Reading a nanobody interface on a Rhodococcus HXXEE protein

The starting design is a 116-residue nanobody that sits against a mostly helical surface of an HXXEE domain-containing protein from Rhodococcus. Every structure and binding outcome here comes from prediction, and none has been measured.

Target (possibly one domain of the protein): MPAPSRVVAWGLFASWLVHDLEESATMPATSRVLASRLAESSSPVARALGERVVTTHRESAVAIALMGTLVATAAARGARTGGRDRFFQAVLAGLHGHVLTHLGASVALRGYSTGVVTAVTVVLPYSLWARRQLRTRGVLVEGNGPYAEGVAVLVPAVLGVHGAARLLRRR

Starting nanobody: QVQLVESGGGLVQPGGRLRLSCAASGFTFAIAIMQWYRQSPGTERELVAAIMLVAGITDYGDSVKGRFTISRDNAKTTVYLEMNSLKPEDTATYYCSAYALPYEYWGRGTQVTVSS

Predicted structure:
Amino acid sequence: MPAPSRVVAWGLFASWLVHDLEESATMPATSRVLASRLAESSSPVARALGERVVTTHRESAVAIALMGTLVATAAARGARTGGRDRFFQAVLAGLHGHVLTHLGASVALRGYSTGVVTAVTVVLPYSLWARRQLRTRGVLVEGNGPYAEGVAVLVPAVLGVHGAARLLRRR
Amino acid sequence: QVQLVESGGGLVQPGGRLRLSCAASGFTFAIAIMQWYRQSPGTERELVAAIMLVAGITDYGDSVKGRFTISRDNAKTTVYLEMNSLKPEDTATYYCSAYALPYEYWGRGTQVTVSS
């Protein structure tokens, strides 16, 4: 019963895109709020970080484009393999688990964090449904392994694309 | 309260067509994953079609691909299943399903009978 593999696989990219568009629109303002709060800290390290966290609309747009290739590749591999591909499952698990980072950021900021609305309303429903579909078909990699792999892929990828976007902006 | 109300089922001759409707309420329609399932007596429930409403991405079971089309009307919060070239093996109870966090919801079903 290999359906509905197209929605499972390409829903990953669609969910990510909707989510990252929210982030692109809101990250510059949200990063300025964080920078302001860090500037008020008694810690010299926190104040130094506050000087570095501001993110521009251009930087966010470049990061979205670069991350889109990674997520599209994961979705394409998922589509070709009926969801069995380990890279697809790692990115799916990572996207699912990263909802917690948005919720945690909202708790820490006592309010809106960039991307939190679509994380809860789009990414979370899709990822729960998609993992359930993979489980019922017997192809889901169970346990914490895919989450660890997802963190190992997505965290460096995010830091790297934002770093690259900042370097390109300097030019 | 969540409601899924299927309609449009009935008796039809082989080669005929039907259009099923699923009117949805009580949840945020635009971000749901809507599905059509069917079940014949003595068989397991079979996925017929799915749509991820936020992106409009659709998929179909192999036995219905090319003959059935899932679509939506967001203003009416309604999902449709256009069934063409119906065969006797399409005879089943058709169920509308909505995945709208935190739960999966099901309609009561509508009967489709394809018989000469």
């Amino acid at each position: 019963m290999p359906a509905p593999s197209r929605v499972v696989a390409w829903g990953l990219f669609a969910s990510w895109l909707v989510h990252d568009l929210e982030e692109s629109a809101t990250m510059p303002a949200t990063s300025r709020v964080l920078a302001s709060r860090l500037a008020e800290s008694s810690s010299p390290v926190a104040r130094a970080l506050g000087e570095r966290v501001v993110t521009t609309h251009r930087e966010s747009a470049v990061a979205i484009a670069l991350m889109g290739t990674l997520v599209a590749t994961a979705a394409a591999r998922g589509a070709r393999t009926g969801g069995r591909d380990r890279f697809f499952q790692a990115v799916l698990a990572g996207l699912h688990g990263h909802v917690l980072t948005h919720l945690g950021a909202s708790v820490a900021l006592r309010g809106y964090s960039t991307g939190v609305v679509t994380a809860v309303t789009v990414v979370l429903p899709y990822s729960l449904w998609a993992r359930r579909q993979l489980r019922t078909r017997g192809v889901l990699v169970e346990g914490n392994g895919p989450y660890a792999e997802g963190v190992a892929v997505l965290v460096p990828a995010v830091l790297g694309v934002h770093g690259a976007a900042r370097l390109l902006r300097r030019r | 309260q969540v409601q899924l109300v299927e309609s449009g089922g009935g008796l039809v001759q082989p080669g005929g067509r039907l259009r099923l409707s699923c009117a949805a309420s009580g949840f945020t329609f635009a971000i749901a994953i809507m599905q059509w399932y069917r079940q014949s007596p003595g068989t397991e429930r079979e996925l017929v079609a799915a749509i991820m409403l936020v992106a409009g991405i659709t998929d179909y079971g192999d036995s219905v691909k090319g003959r059935f089309t899932i679509s939506r009307d967001n203003a009416k919060t309604t999902v449709y299943l256009e069934m063409n070239s119906l065969k006797p093996e399409d005879t089943a109870t058709y169920y509308c399903s909505a995945y709208a966090l935190p739960y999966e919801y099901w309609g009561r079903g509508t009967q489709v009978t394809v018989s000469s």

Residues are numbered sequentially along each chain, not by an antibody scheme. Near the target's N-terminus, the binder's framework L47 touches P4, while CDR2 covers a short loop and the helix that follows. Binder D59 and T58 make hydrogen bonds involving the backbone around target R6, I57 rests on V7 and W10, and M52 meets G11, S15 and the more distant Y126.

CDR1 and CDR3 cover a second helical stretch. Binder I31 touches target T121, and I33, Q35 and Y99 gather around W129. Binder L101 lies on L124 and P125, and E104 forms a salt bridge with R132.

Each mutant is compared with the reference, the best design so far. All substitutions are in the binder.

1. What does D59L do in CDR2? Predicted affinity is much lower. D59 lies against target P4 and R6 and hydrogen-bonds to the backbone of S5 and R6, whereas the mutant has no reliable pose. Leucine is similar in size but its side chain cannot accept hydrogen bonds, which probably matters at the start of a helix, where backbone NH groups are exposed.

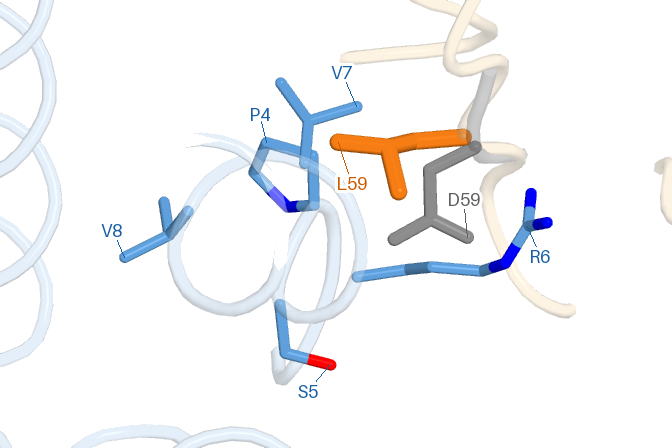
D59L laid onto the earlier design's pose near target P4, S5 and R6, with the old side chain gray, the new one orange and target residues blue. These views use one predicted model apiece and draw its polar contacts as dashes; some don't hold up in repeat predictions, and the text doesn't count them.

2. How do I33Y in CDR1 and I57V in CDR2 fare together? The mutant is predicted to bind far worse. The isoleucines rest on target W129 and on V7 and W10, respectively, and no dependable pose remains once one grows and the other shrinks. Their separate effects cannot be read from this pair.

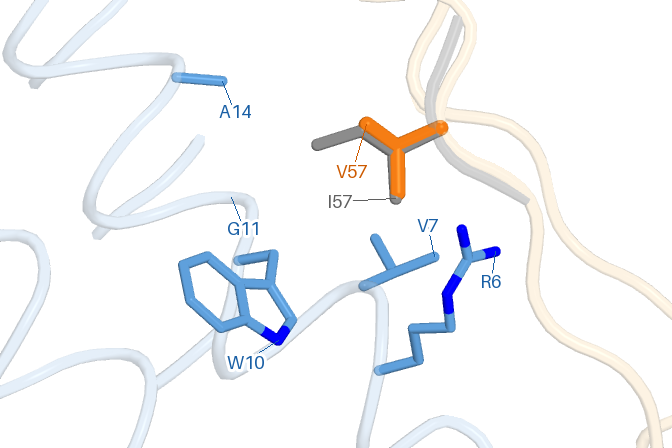
I57V laid onto the earlier design's pose, near target V7 and W10.

3. What about the closely related amide at position 59, D59N? Predicted binding is sharply reduced, and the model cannot place the binder with confidence. Asparagine keeps the shape of aspartate but loses its charge, suggesting that the backbone around target S5 and R6 prefers a carboxylate.

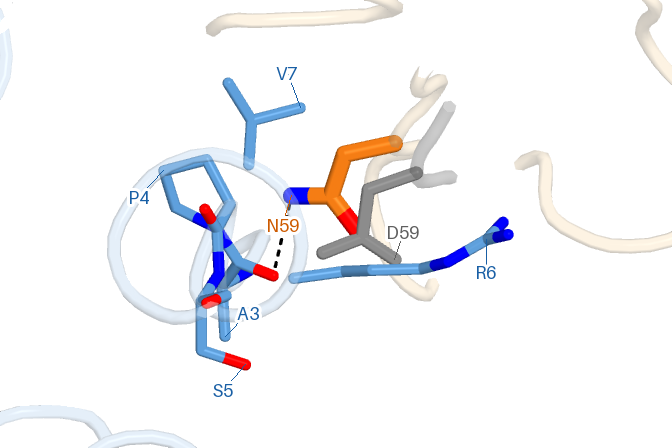
D59N beside target P4, S5 and R6.

4. What happens when D59N is paired with I31V in CDR1? This mutant is inferior by the score. V31 keeps the contact with target T121 and adds V122. N59 hydrogen-bonds to the backbone of P4 and touches P4 and V7, giving up the bonds to S5 and R6. The loss is smaller than with D59N alone, so I31V may soften it, though I31V is not tested by itself.

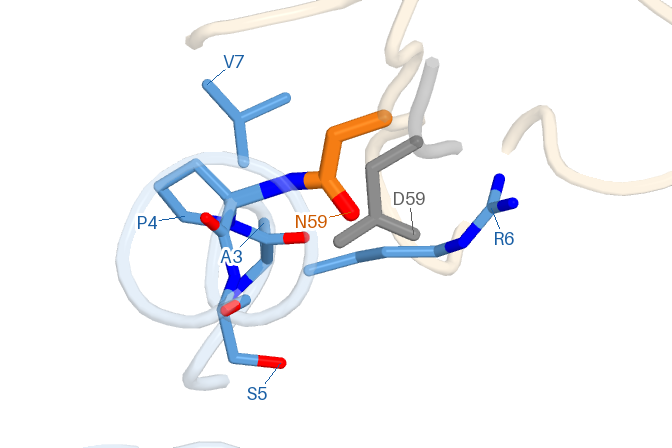
D59N in the double mutant, with target P4 through V7.

5. How does an aromatic ring, I33F, affect CDR1? The mutant is expected to be a weaker binder. Isoleucine's contact with target W129 gives way to an uncertain pose. Aromatic rings can pack well together, but this spot may not suit a broad, flat side chain.

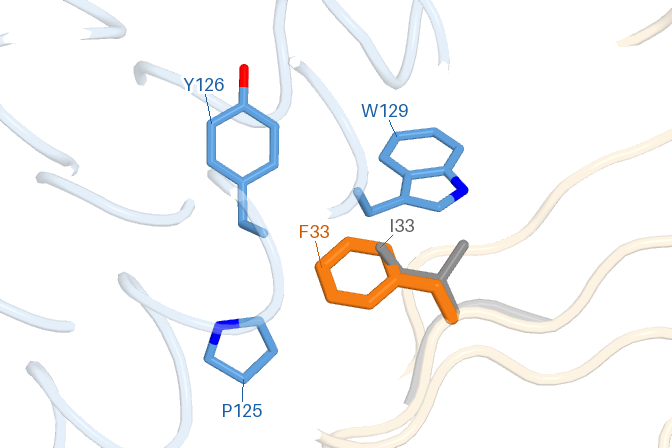
I33F near target P125, Y126 and W129.

6. What follows from combining I33N with T58G in CDR2? Predicted affinity is far lower, with no trustworthy pose. Asparagine puts a polar group where I33 meets target W129. Glycine could in principle keep T58's backbone hydrogen bond to target R6, but it makes the chain more flexible. Either substitution could contribute.

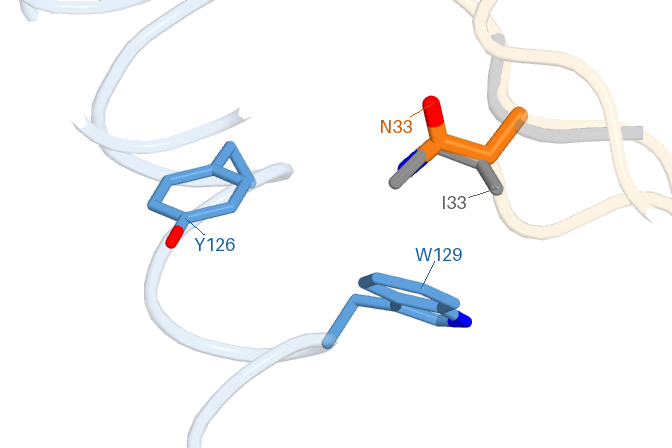
I33N laid onto the earlier design's pose, beside target Y126 and W129.

7. And the largest side chain at position 33, I33W? Predicted binding is greatly reduced. The mutant finds no settled position, plausibly because an indole is too bulky for the space isoleucine fills beside target W129.

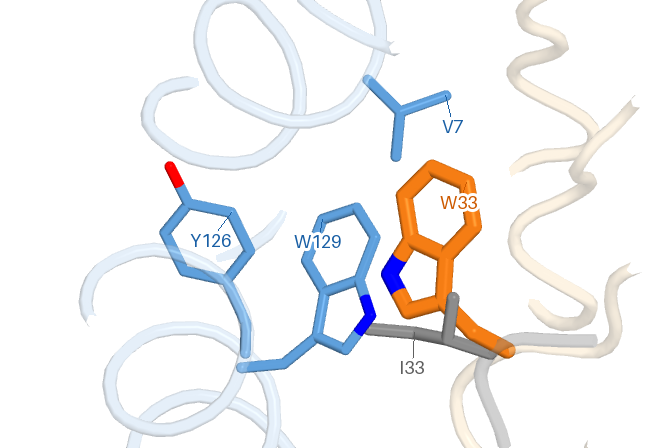
I33W laid onto the earlier design's pose, near target V7, Y126 and W129.

8. What if that side chain shrinks instead, with I33V? The mutant is predicted to bind much worse, and its pose is again unreliable. Valine keeps the branching and hydrophobicity but is one carbon shorter. Taken with the larger replacements, this suggests that the contact with target W129 needs a close match in size and shape.

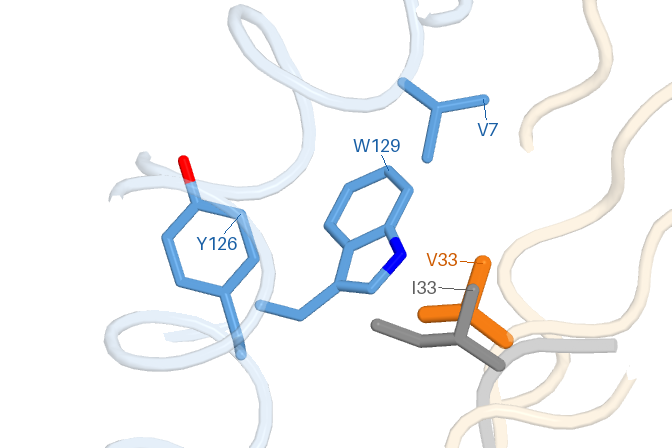
I33V with target V7, Y126 and W129.

9. How does A50R in CDR2 combine with D59N? The pair is far inferior by the score and yields no convincing pose. A50 only grazes target P4 and V7, and arginine brings length and charge to that nonpolar spot. D59N alone already causes a large predicted loss, so arginine's share is unknown.

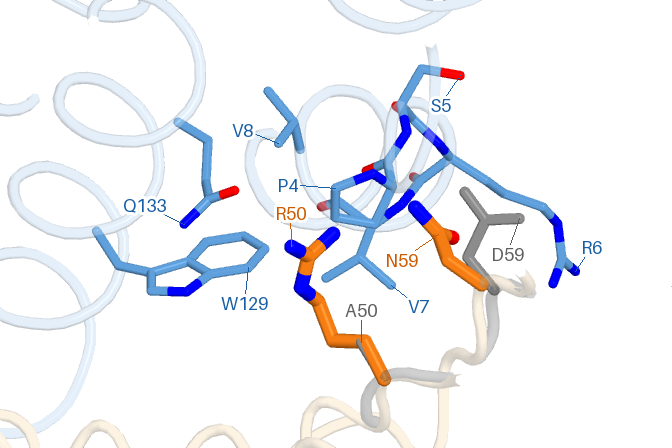
A50R and D59N laid onto the earlier design's pose, with target P4 through V8, W129 and Q133.

10. What does the isomer swap I57L do? Predicted affinity is higher, and this mutant becomes the reference. I57 touches target V7 and W10, while L57 concentrates on W10. Moving the branch farther from the backbone may fit the indole better, although the contacts alone do not explain the gain.

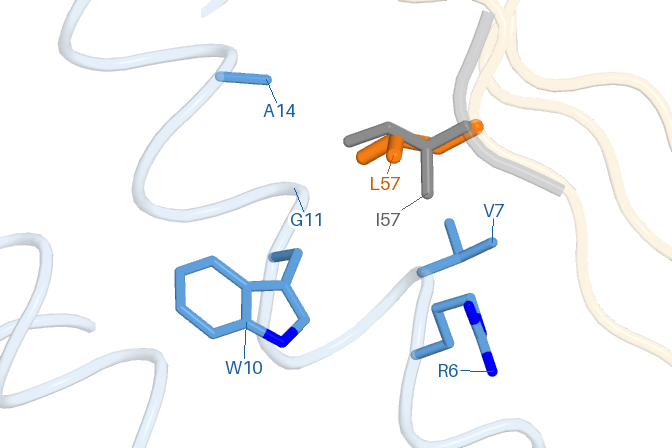
I57L beside target V7 and W10.

11. With L57 in place, what is the effect of M52W in CDR2? The mutant is expected to be a much weaker binder. In the reference, M52 lies against target V7, G11 and Y126, but with tryptophan the pose becomes uncertain. The shallow space over a helical glycine may suit a slender chain better than a rigid double ring.

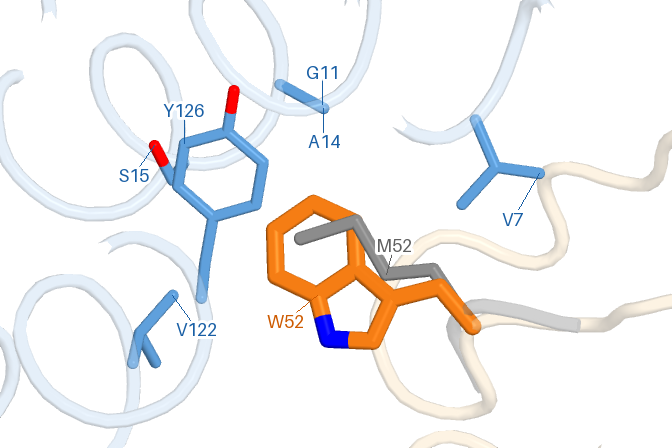
M52W near target V7, G11 and Y126.

12. How does M52L compare with the reference? Predicted binding is reduced. Leucine only brushes target V7, G11, A14 and S15, and no longer reaches Y126. Both replacements are hydrophobic, so methionine's advantage probably lies in its flexible, unbranched reach.

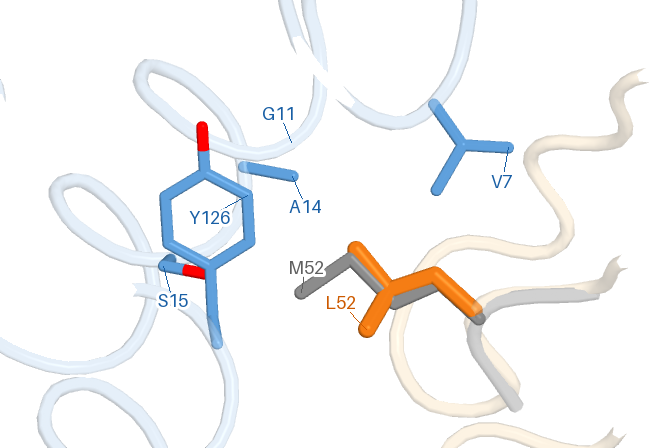
M52L with target V7, G11, A14, S15 and Y126.

13. What does I33N do as the only change to this reference? Predicted affinity is much lower, and the binder cannot be placed reliably. A small polar amide is probably a poor substitute for isoleucine against the face of target W129. Here the loss needs no help from T58G.

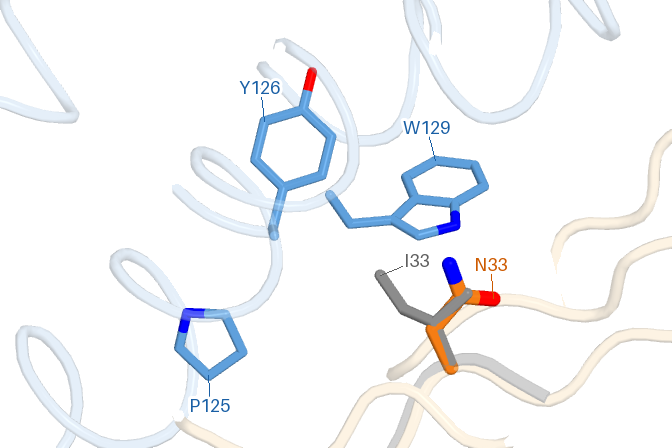
I33N laid onto the earlier design's pose, near target P125, Y126 and W129.

14. What comes of A50P together with L101G in CDR3? The mutant is predicted to bind far better and becomes the reference. A50 makes only light contact with target V7 and W129, whereas proline settles against both and P4. G101 gives up leucine's packing on L124 and P125, merely skimming V120 and P125. Binder I33 gains target Y126, and Y99 trades its P125 contact for a hydrogen bond to R132. Proline may fill a nonpolar gap while glycine lets CDR3 adjust, but neither can be credited alone.

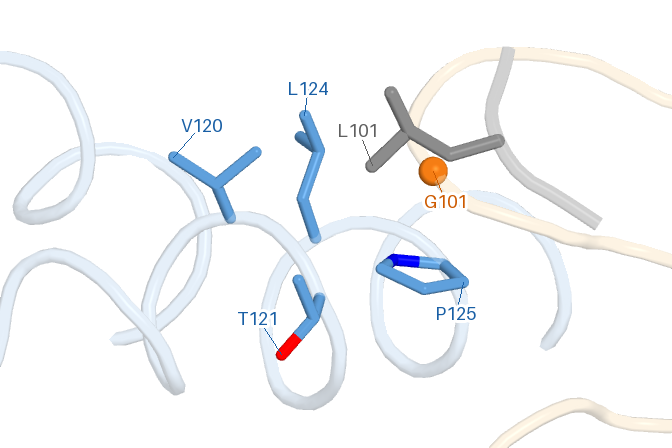
L101G near target V120, T121, L124 and P125.

15. What does F29L in CDR1 change? Predicted binding is improved, so the substitution joins the reference. F29 has no consistent target contact, and L29 only just reaches V120 and T121. Elsewhere, binder A32 gains target P125, L57 gains V7 and P102 gains L124, while I31 leaves T121 and I33 leaves Y126. The benefit is probably indirect, through a resettling of the loops.

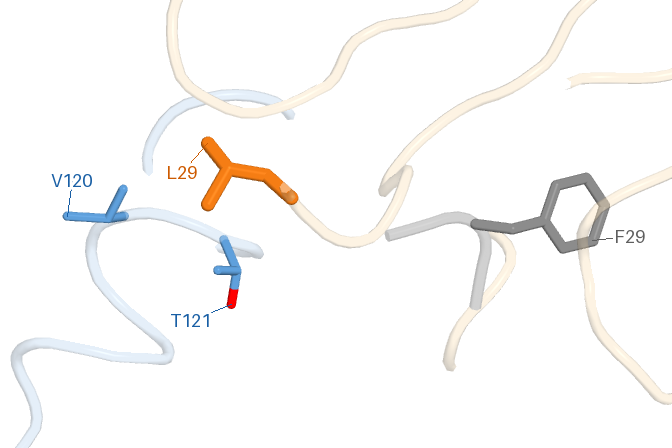
F29L beside target V120 and T121, with the old binder laid onto the new pose.

16. How do Y99F and G101Q act together in CDR3? The mutant is predicted to bind worse. F99 still lies on target P125, L128 and W129 and touches R132, but lacks the hydroxyl that hydrogen-bonds to it. Q101 bonds to the backbone of V120 and packs against L124 and P125, and binder Q35 gains packing on W129. However, binder Y37 loses its hydrogen bond to target Q133, M52 leaves G11 and P102 leaves L124. These losses seem to outweigh the gains, though the two substitutions cannot be separated.

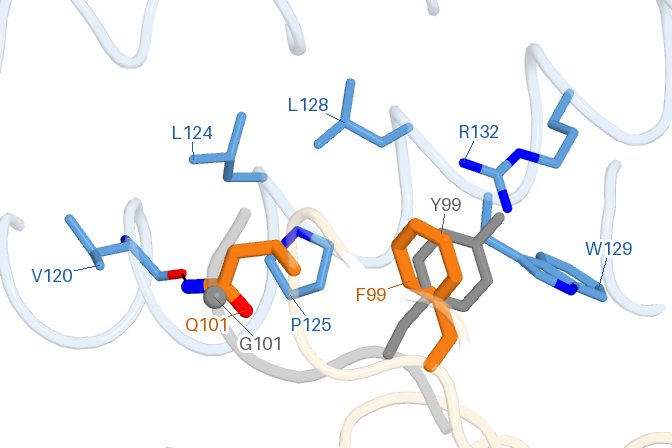
Y99F and G101Q with target V120, L124, P125, L128, W129 and R132.

17. What does D59N do in the current reference? Predicted affinity is far lower. D59 rests on target R6 and hydrogen-bonds to its backbone, while N59 has only glancing contact with P4 through V7. The bond from binder Y37 to target Q133 also disappears. As before, the charge appears to help anchor this edge of the interface.

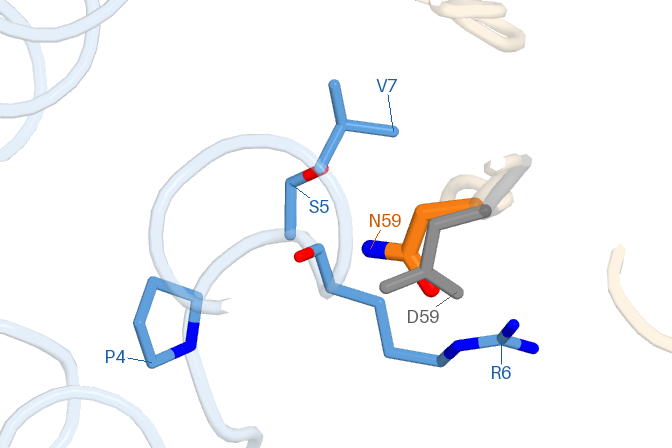
D59N alongside target P4, S5, R6 and V7.

18. What is the effect of Q35W in CDR1? The mutant is expected to be a far weaker binder. Q35 hydrogen-bonds to target W129, but W35 holds no lasting target contact. The pose shifts, separating binder Y37 from target Q133 and M52 from G11. A bulky ring here probably disturbs the seating as well as removing a polar partner.

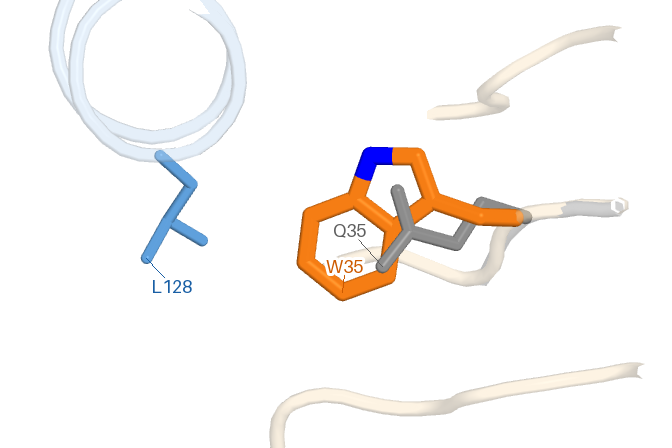
Q35W near target L128, with the old binder laid onto the new pose.

The best design overall is mutant 15, which carries F29L, A50P, I57L and L101G. Its modelled interface is confident, and it is predicted to bind far better than the starting design.

Final nanobody: QVQLVESGGGLVQPGGRLRLSCAASGFTLAIAIMQWYRQSPGTERELVAPIMLVAGLTDYGDSVKGRFTISRDNAKTTVYLEMNSLKPEDTATYYCSAYAGPYEYWGRGTQVTVSS

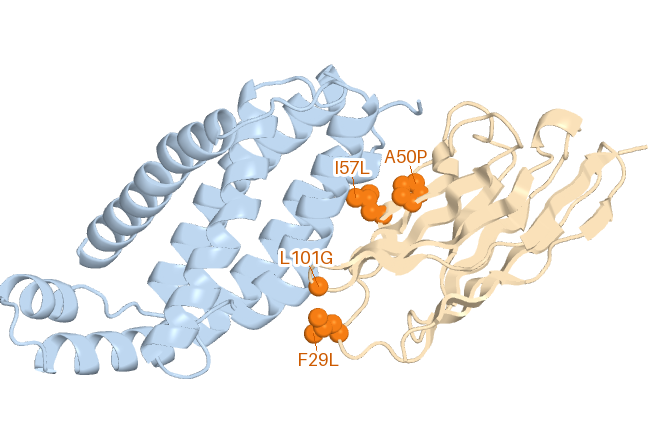
The whole final complex, with the target pale blue, the binder pale orange and side chains that differ from the start as orange spheres.

The predictions favor a binder that fits closely around target W129, with isoleucine at 33 and a hydrogen-bonding glutamine at 35. Proline at 50 bridges W129 and V7, and is favored in combination with glycine at 101. Nearby, binder Y99 covers target P125, L128 and W129 and bonds to R132. Binder E104 also pairs with R132 and Y37 bonds to Q133, though neither is tested by substitution.

At the target's N-terminal helix, the predictions favor aspartate at binder position 59 for the R6 backbone, leucine at 57 against V7 and W10, and flexible methionine at 52 over G11, A14 and S15. Leucine is preferred to phenylalanine at 29, at the rim. The changes to avoid are removing the charge at 59, altering the size or polarity of 33, placing branched or bulky side chains at 52, and putting a large ring at 35.